Mutating a nanobody against SpoVG

The target is the putative septation protein SpoVG from Acholeplasmataceae.

Target sequence: MKVTDVKVRKINGESRLRGVSSITFENQFVVNDIRIIEGERGIFIAMPSRKTSKGNFRDIAHPINSETRQIIENCIKTKYQDLLDNPPQEEDFSQNSEN

Starting nanobody, numbered sequentially along the chain: QVQLVESGGGLVQAGGSLRLSCAASGRTSSIRLMGWYRQAPGKQRELVAAIASDGYTSYGDFVKGRFTISRGNAKNTVYLQMNSLSVEDTAVYYCAALSLEVDDDNGDKDKVEEYWGQGTQVTVSS

Predicted complex (target, then binder):
Amino acid sequence: MKVTDVKVRKINGESRLRGVSSITFENQFVVNDIRIIEGERGIFIAMPSRKTSKGNFRDIAHPINSETRQIIENCIKTKYQDLLDNPPQEEDFSQNSEN
Amino acid sequence: QVQLVESGGGLVQAGGSLRLSCAASGRTSSIRLMGWYRQAPGKQRELVAAIASDGYTSYGDFVKGRFTISRGNAKNTVYLQMNSLSVEDTAVYYCAALSLEVDDDNGDKDKVEEYWGQGTQVTVSS
């Protein structure tokens, strides 16, 4: 299963939440609401989740093996790092037109 | 709020084994990652092992298969099984948890918190 697109929206602020991401598989299926979180160990990629009726959180979409998790993490971390290295400093209006 | 309580540290001979436990209490429903870090005197804190809410585990490079992180049935407790211990594993071991509460359409109001235990000493004698 190939990741064919990765989008990241940075979140600026004092919290450990650094961004929200979506990934597209095989140009056919998208998973939204993946969170990019900075912890003590570096960046953690949190899968989208839903609060259950018992008050616990359950991932609604997640990899089921370590190879796939690593592919997802690497793709998102790379895109996030690219945004850090090449910040949008001009043309803020063009970013607004893209959503 | 989340409280983390470590247990299971102590003195052990080189080559031996030790099992650490970390119990989380309070608002544990939003915990997305739990794990163990260690810090030896004069050294930086480093990742030992972590387990995500989807079950994915990660380990520091120095672990080399000697340690195993696992989660209890209720998902509020994590264990670190440490085998083949050496003197270089002597450190204070800290439990840590990362919580995420999702609150809106685009993440602006997400609440992310990081919690730490008090630490438990592991001493490996030669």
């Amino acid at each position: 299963m190939k990741v064919t697109d990765v989008k990241v929206r940075k979140i600026n602020g004092e919290s450990r939440l650094r961004g929200v991401s979506s990934i597209t598989f095989e140009n056919q299926f998208v998973v939204n609401d993946i969170r990019i979180i900075e912890g003590e160990r570096g960046i953690f990629i949190a899968m989208p989740s839903r609060k259950t009726s018992k008050g616990n959180f359950r991932d609604i979409a997640h990899p089921i093996n370590s190879e796939t998790r690593q592919i997802i993490e690497n793709c998102i971390k790379t895109k996030y790092q690219d945004l850090l290295d090449n910040p949008p400093q001009e043309e803020d209006f063009s970013q607004n037109s893209e959503n | 709020q989340v409280q983390l309580v470590e247990s299971g540290g102590g003195l052990v001979q080189a080559g031996g084994s030790l099992r650490l436990s970390c119990a989380a209490s309070g608002r544990t429903s939003s915990i997305r990652l739990m794990g163990w870090y260690r810090q030896a005197p004069g050294k930086q804190r480093e990742l030992v092992a972590a387990i995500a809410s989807d079950g994915y585990t990660s380990y520091g490079d120095f672990v080399k298969g000697r340690f195993t992180i696992s989660r209890g049935n209720a998902k509020n407790t994590v264990y670190l099984q440490m085998n083949s211990l050496s003197v270089e594993d002597t450190a204070v071991y800290y439990c840590a948890a990362l919580s995420l509460e999702v609150d809106d359409d685009n993440g602006d109001k997400d609440k992310v918190e990081e919690y730490w235990g008090q630490g438990t000493q592991v001493t490996v004698s030669s």

None of these binders was made or assayed, so every structure and every change in binding is a prediction.

Round 1 makes D54N + G107M, and computed binding goes down. In the starting binder, Asp54 of CDR2 forms a salt bridge with target Arg69 while lying near the like charge of target Asp59. Gly107 of CDR3 only grazes the target's Ile11, Leu17, Val20 and Arg35. The variant cannot be placed reliably on the target, so we cannot tell whether the lost charge or the long methionine is responsible. The starting sequence remains the working design.

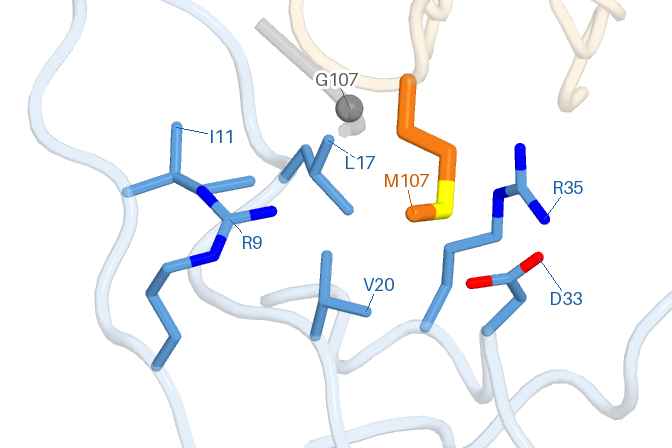
G107M among target Ile11, Leu17, Val20 and Arg35, with the old residue in gray, the new one in orange and the target's residues in blue. Here and below, any dashes link polar atoms that lie close in one sampled model; only those that persist from model to model count as bonds in the text.

Round 2 tries R32V in CDR1, which lowers computed binding. The binder's Arg32 forms a salt bridge with target Asp59 and hydrogen bonds with target Ser49 and the Met47 backbone. Valine is short and nonpolar and can do none of this, which probably explains why the model finds no dependable arrangement for the complex. Arg32 stays.

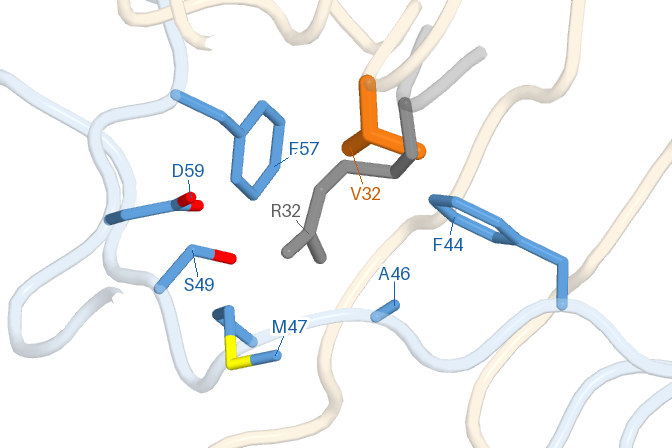
R32V beside target Phe44, Met47, Ser49 and Asp59.

In round 3, D54N + L98F sends computed binding down. Leu98, in the binder's CDR3, rests against the hydrophobic target residues Ile37 and Phe44. Phenylalanine is also hydrophobic, but its rigid ring may not fit there, and Asn54 cannot keep the salt bridge to target Arg69. With no trustworthy model of this complex, either mutation could be at fault, and neither is kept.

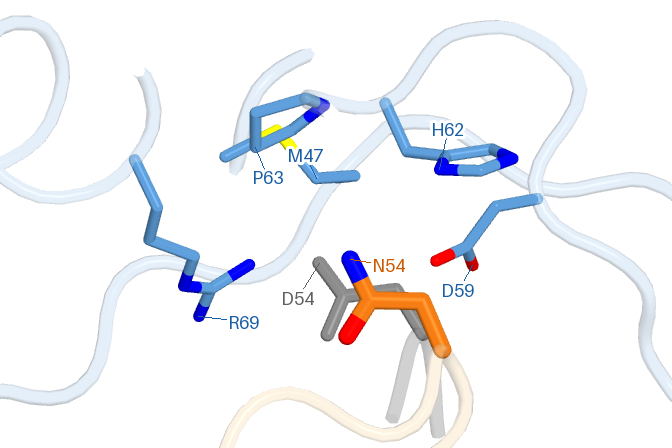
D54N near target Asp59, His62 and Arg69, with the variant laid onto the earlier design's pose.

Round 4 introduces A50W in CDR2, and computed binding falls. The binder's Ala50 just brushes target Arg41. Tryptophan offers far more surface, but the variant has no well-defined predicted position on the target. A reasonable inference is that the site lacks room for an indole ring. The working design keeps alanine.

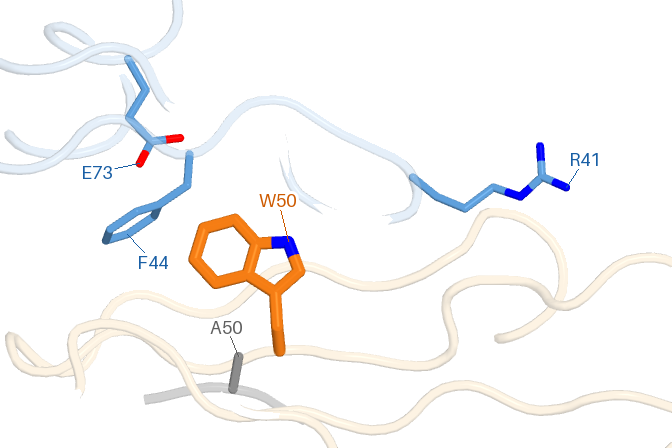
A50W with target Arg41, Phe44 and Glu73.

Round 5 makes S29G + G107P, and computed binding goes up. In CDR1, Ser29 hydrogen bonds to the backbone of target Gly55, whereas Gly29 bonds backbone to backbone with target Phe57, perhaps because glycine lets the loop turn more freely. In CDR3, Pro107 replaces glycine's glancing contact with packing against target Ile11, Val20 and Arg35. Its compact nonpolar ring suits that largely hydrophobic patch and may also stiffen the loop. Nearby, the backbone of binder Asp103 gains a hydrogen bond to target Arg35, while binder Asp108 loses its salt bridge to target Arg9. The gain belongs to the pair, and both mutations enter the working design.

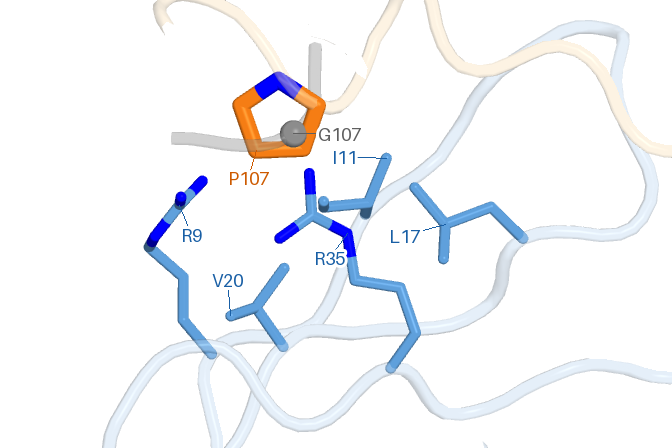
G107P beside target Ile11, Val20 and Arg35.

Round 6 tests D54N alone, and computed binding drops. The binder's Asp54 lies against target His62 and Arg69 and pairs with the arginine's charge. Asn54 instead hydrogen bonds to target Asp59, and other contacts disappear, including the bond from binder Tyr56 to target Gln70. Removing a negative charge near another looks attractive, but here the salt bridge seems worth more than the repulsion costs. Asp54 is retained.

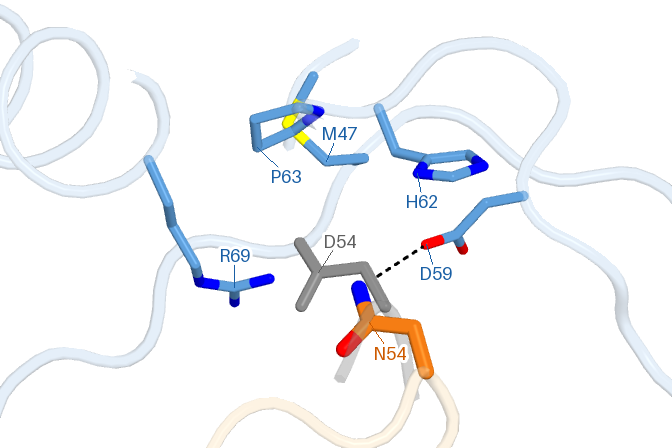
D54N with target Asp59, His62 and Arg69.

With D103N in round 7, computed binding is essentially unchanged. This CDR3 residue hydrogen bonds to target Arg35 through its backbone both before and after, which is likely why the side-chain charge matters little. The working design keeps Asp103.

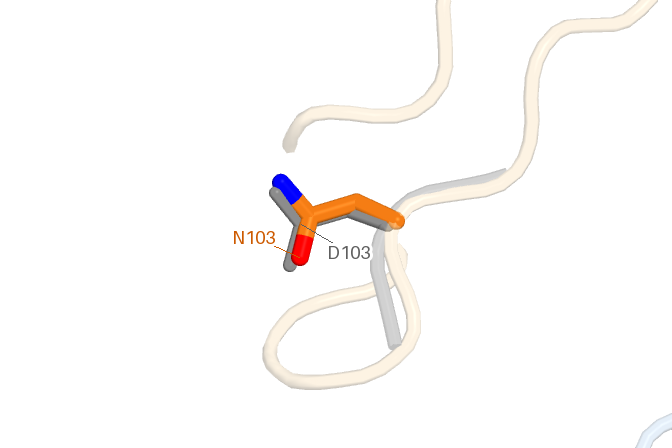
D103N, with no target residue close enough to be drawn.

Round 8 pairs D103Y + E114D, both in CDR3, and computed binding goes down. Tyr103 preserves the backbone bond to target Arg35. The binder's Glu114 lies against target Arg16 and Glu40, forming a salt bridge with the first and a hydrogen bond to the backbone of the second. Asp114, one carbon shorter, keeps the salt bridge and remains near the negative Glu40, but loses the packing and the hydrogen bond. Shorter reach is a plausible cause, although the tyrosine may contribute. Both are discarded.

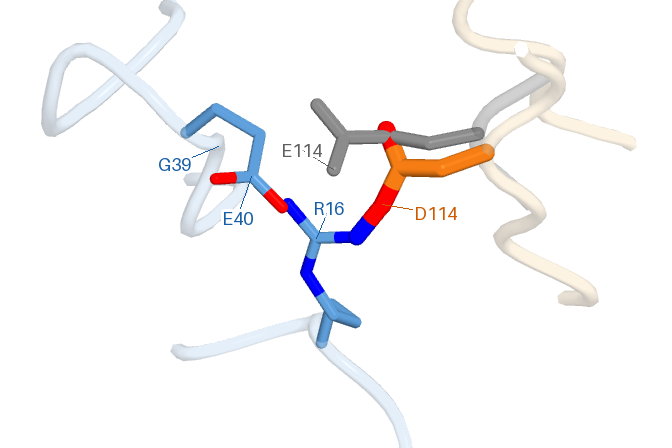
E114D next to target Arg16, Gly39 and Glu40.

In round 9, L33Y + V102L brings computed binding down sharply. Leu33 in CDR1 sits against target Phe44, and Val102 in CDR3 against target Arg35 and Phe57. Both replacements are larger and could crowd these contacts, but the predicted complex is too uncertain to show what happens. The working design is unchanged.

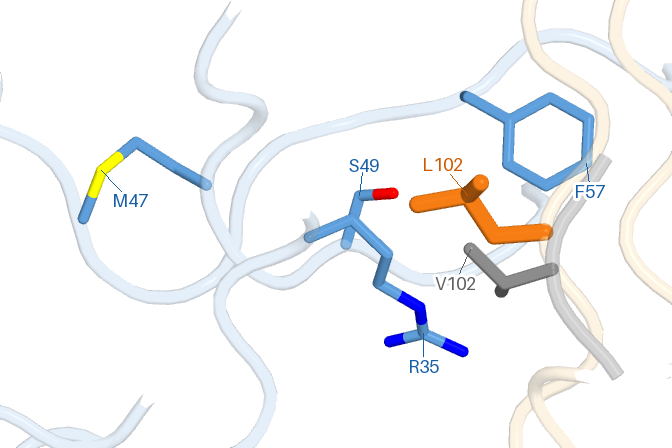
V102L among target Arg35, Met47, Ser49 and Phe57.

Round 10 makes Y56N in CDR2, and computed binding rises. The binder's Tyr56 leans on Ser66 and Arg69 in a target helix and hydrogen bonds to target Gln70. Asn56 nestles against target Asn65, Ser66 and Arg69 and hydrogen bonds to the backbone of Pro63, Asn65 and Ser66. A small amide, able both to donate and to accept hydrogen bonds, appears to suit this stretch where a loop enters the helix. The binder also gains contacts from the Thr57 backbone to target Ser66, from Arg45 to target Arg41 and from Trp116 to target Glu40, although Ala52 eases off target Phe44. Y56N joins the working design.

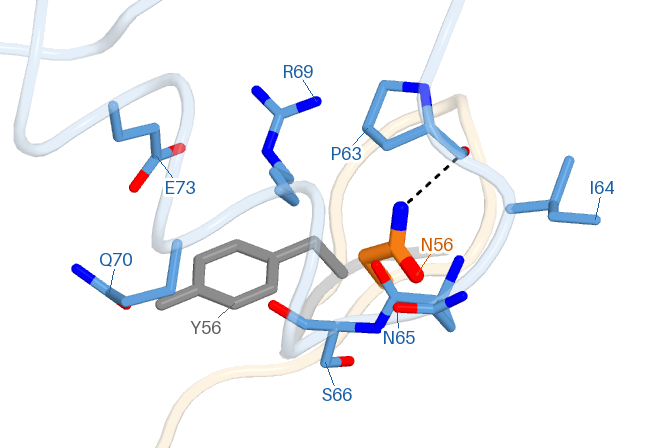
Y56N by target Pro63, Asn65, Ser66, Arg69 and Gln70.

Round 11 combines R32Y + N56D, and computed binding falls steeply. No reliable complex emerges, so we reason from the old contacts. Tyrosine cannot replace the salt bridge from binder Arg32 to target Asp59, and aspartate lacks the amide hydrogens that binder Asn56 can offer the target backbone. Either loss could matter, and neither mutation is carried forward.

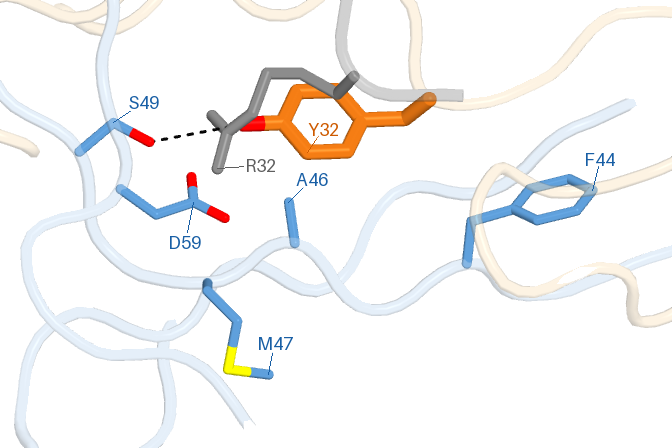
R32Y near target Phe44, Met47, Ser49 and Asp59.

For A52F + V102I in round 12, computed binding goes down. In CDR2, Phe52 presses against target Phe44 and Arg69, which alanine scarcely reaches. In CDR3, Ile102 keeps valine's contacts with target Arg35 and Phe57 and adds Ser49. However, the binder's Asp54, Leu98 and Leu100 lose their packing against target Arg69, Ile37 and Arg35, respectively. The added bulk may buy local contact at the expense of the wider fit. Both mutations are dropped.

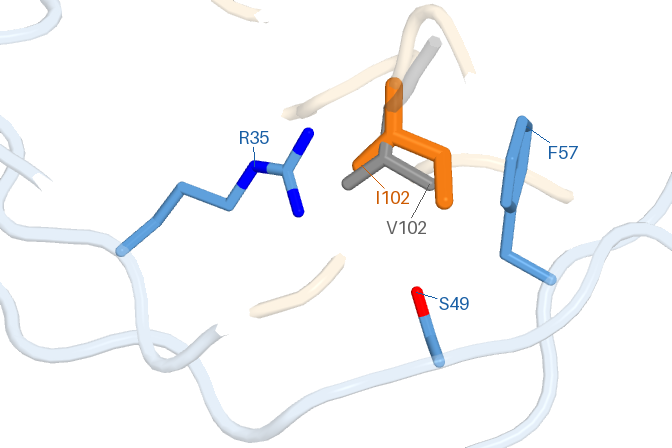
V102I with target Arg35, Ser49 and Phe57.

Round 13 changes neighbors in CDR3, P107L + D108F, and computed binding goes down by a large margin. Pro107 contacts target Ile11, Val20 and Arg35, while Leu107 retains only Val20. Phe108 settles against target Ile11, which Asp108 only skims, but the backbone bond from binder Asp103 to target Arg35 is among the contacts lost. The loop may need proline to hold its shape, though the phenylalanine's effect cannot be separated out. The working design stands.

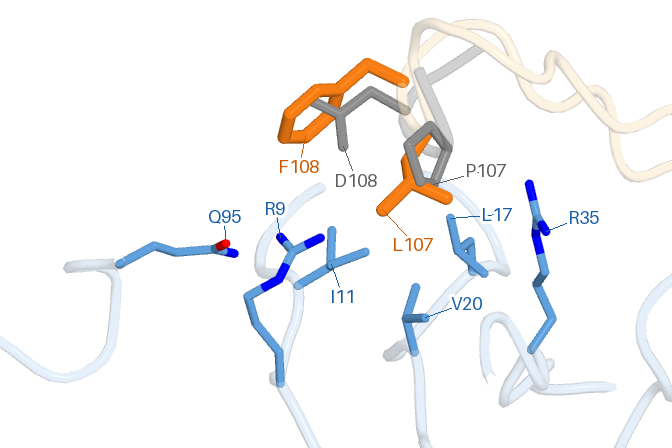
P107L + D108F among target Arg9, Ile11, Leu17, Val20 and Arg35.

In round 14, G29L in CDR1 produces a large drop in computed binding. Leu29 touches the target's Gly55 and Asn56, but the backbone pairing that Gly29 makes with target Phe57 is gone, as is a hydrogen bond from binder Ser53 to target Asp59. Serine also lacks that pairing, which suggests that it needs a conformation most accessible to glycine. Gly29 stays.

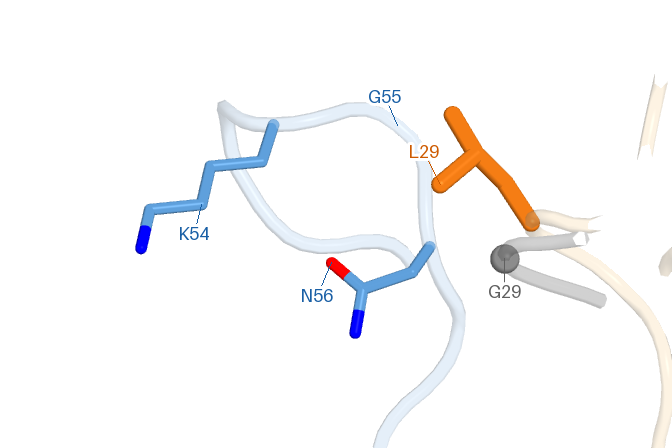
G29L beside target Lys54, Gly55 and Asn56.

Round 15 makes N56Y + N106D, and computed binding declines. Back at binder position 56, tyrosine lies against target Ser66, Arg69 and Glu73 and regains its bond to Gln70. It gives up asparagine's bonds to the target backbone, and binder Thr57 loses its bond to target Ser66. Position 106 in CDR3 has no consistent contact with the target as either residue. Together with round 10, this points to N56Y as the likely cause. Neither mutation is kept.

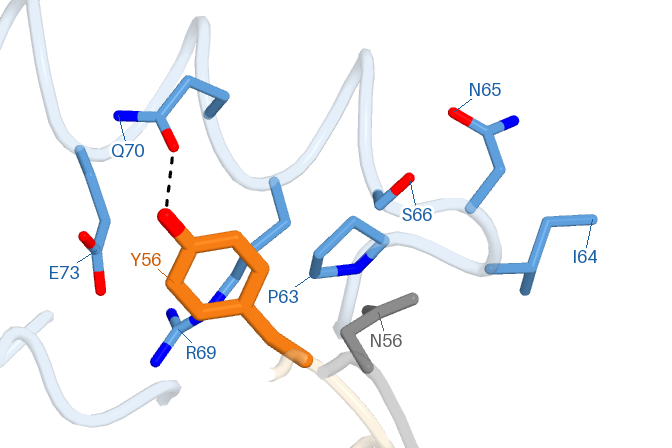
N56Y with target Pro63, Asn65, Ser66, Arg69, Gln70 and Glu73.

Round 16 pairs L98I + D108E in CDR3, and computed binding goes up. Ile98 covers the same target residues as leucine, Ile37 and Phe44, with a differently branched side chain. Asp108 makes only faint contact with target Ile11 and Leu17, whereas the longer Glu108 reaches target Arg9 and forms a salt bridge. That bridge is the visible difference, but isoleucine may also fit better, and neither mutation is tested alone. Both enter the working design.

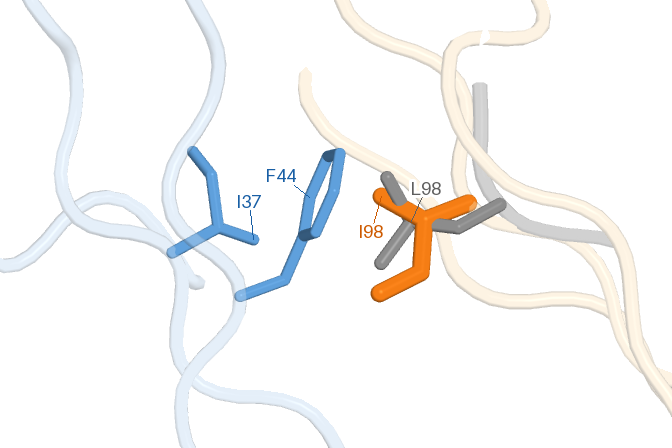
L98I against target Ile37 and Phe44.

The best design of the series carries S29G + Y56N + L98I + G107P + D108E. Its computed binding is far above that of the start, and its interface is predicted with confidence.

Final sequence: QVQLVESGGGLVQAGGSLRLSCAASGRTGSIRLMGWYRQAPGKQRELVAAIASDGNTSYGDFVKGRFTISRGNAKNTVYLQMNSLSVEDTAVYYCAAISLEVDDDNPEKDKVEEYWGQGTQVTVSS

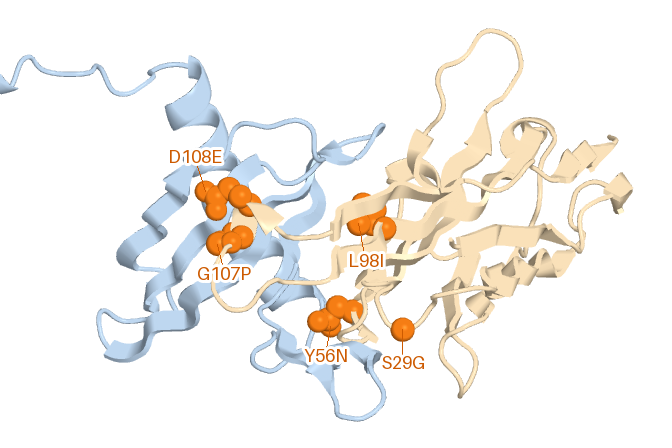
The whole final complex, with the target in pale blue, the binder in pale orange and the side chains that differ from the start as orange spheres.

The predictions favor a binder that meets this target's charges with opposite ones of sufficient reach. Binder Arg32 pairs with target Asp59 and binder Asp54 with target Arg69, and a neutral replacement at either lowers computed binding. In CDR3, the acidic Glu108, Asp110 and Glu114 face target Arg9, Arg35 and Arg16, respectively. The predictions also favor close backbone contact, with glycine at binder position 29 to pair with target Phe57, and asparagine at 56 to bond to the target backbone around Pro63 to Ser66. Binder position 103 works through its own backbone and accepts aspartate or asparagine.

For nonpolar contact, the favored binder side chains are modest in size: Leu33 and Ile98 on target Phe44, Ile98 also on target Ile37, Val102 against target Arg35 and Phe57, and Pro107 against target Val20 and Arg35. The changes to avoid are leucine at 29, tryptophan at 50, tyrosine at 56 and loss of charge at 32 or 54. Paired mutations argue, less directly, against aromatic rings at 33, 52, 98 and 108, larger side chains at 102, long ones at 107 and a shorter acid at 114.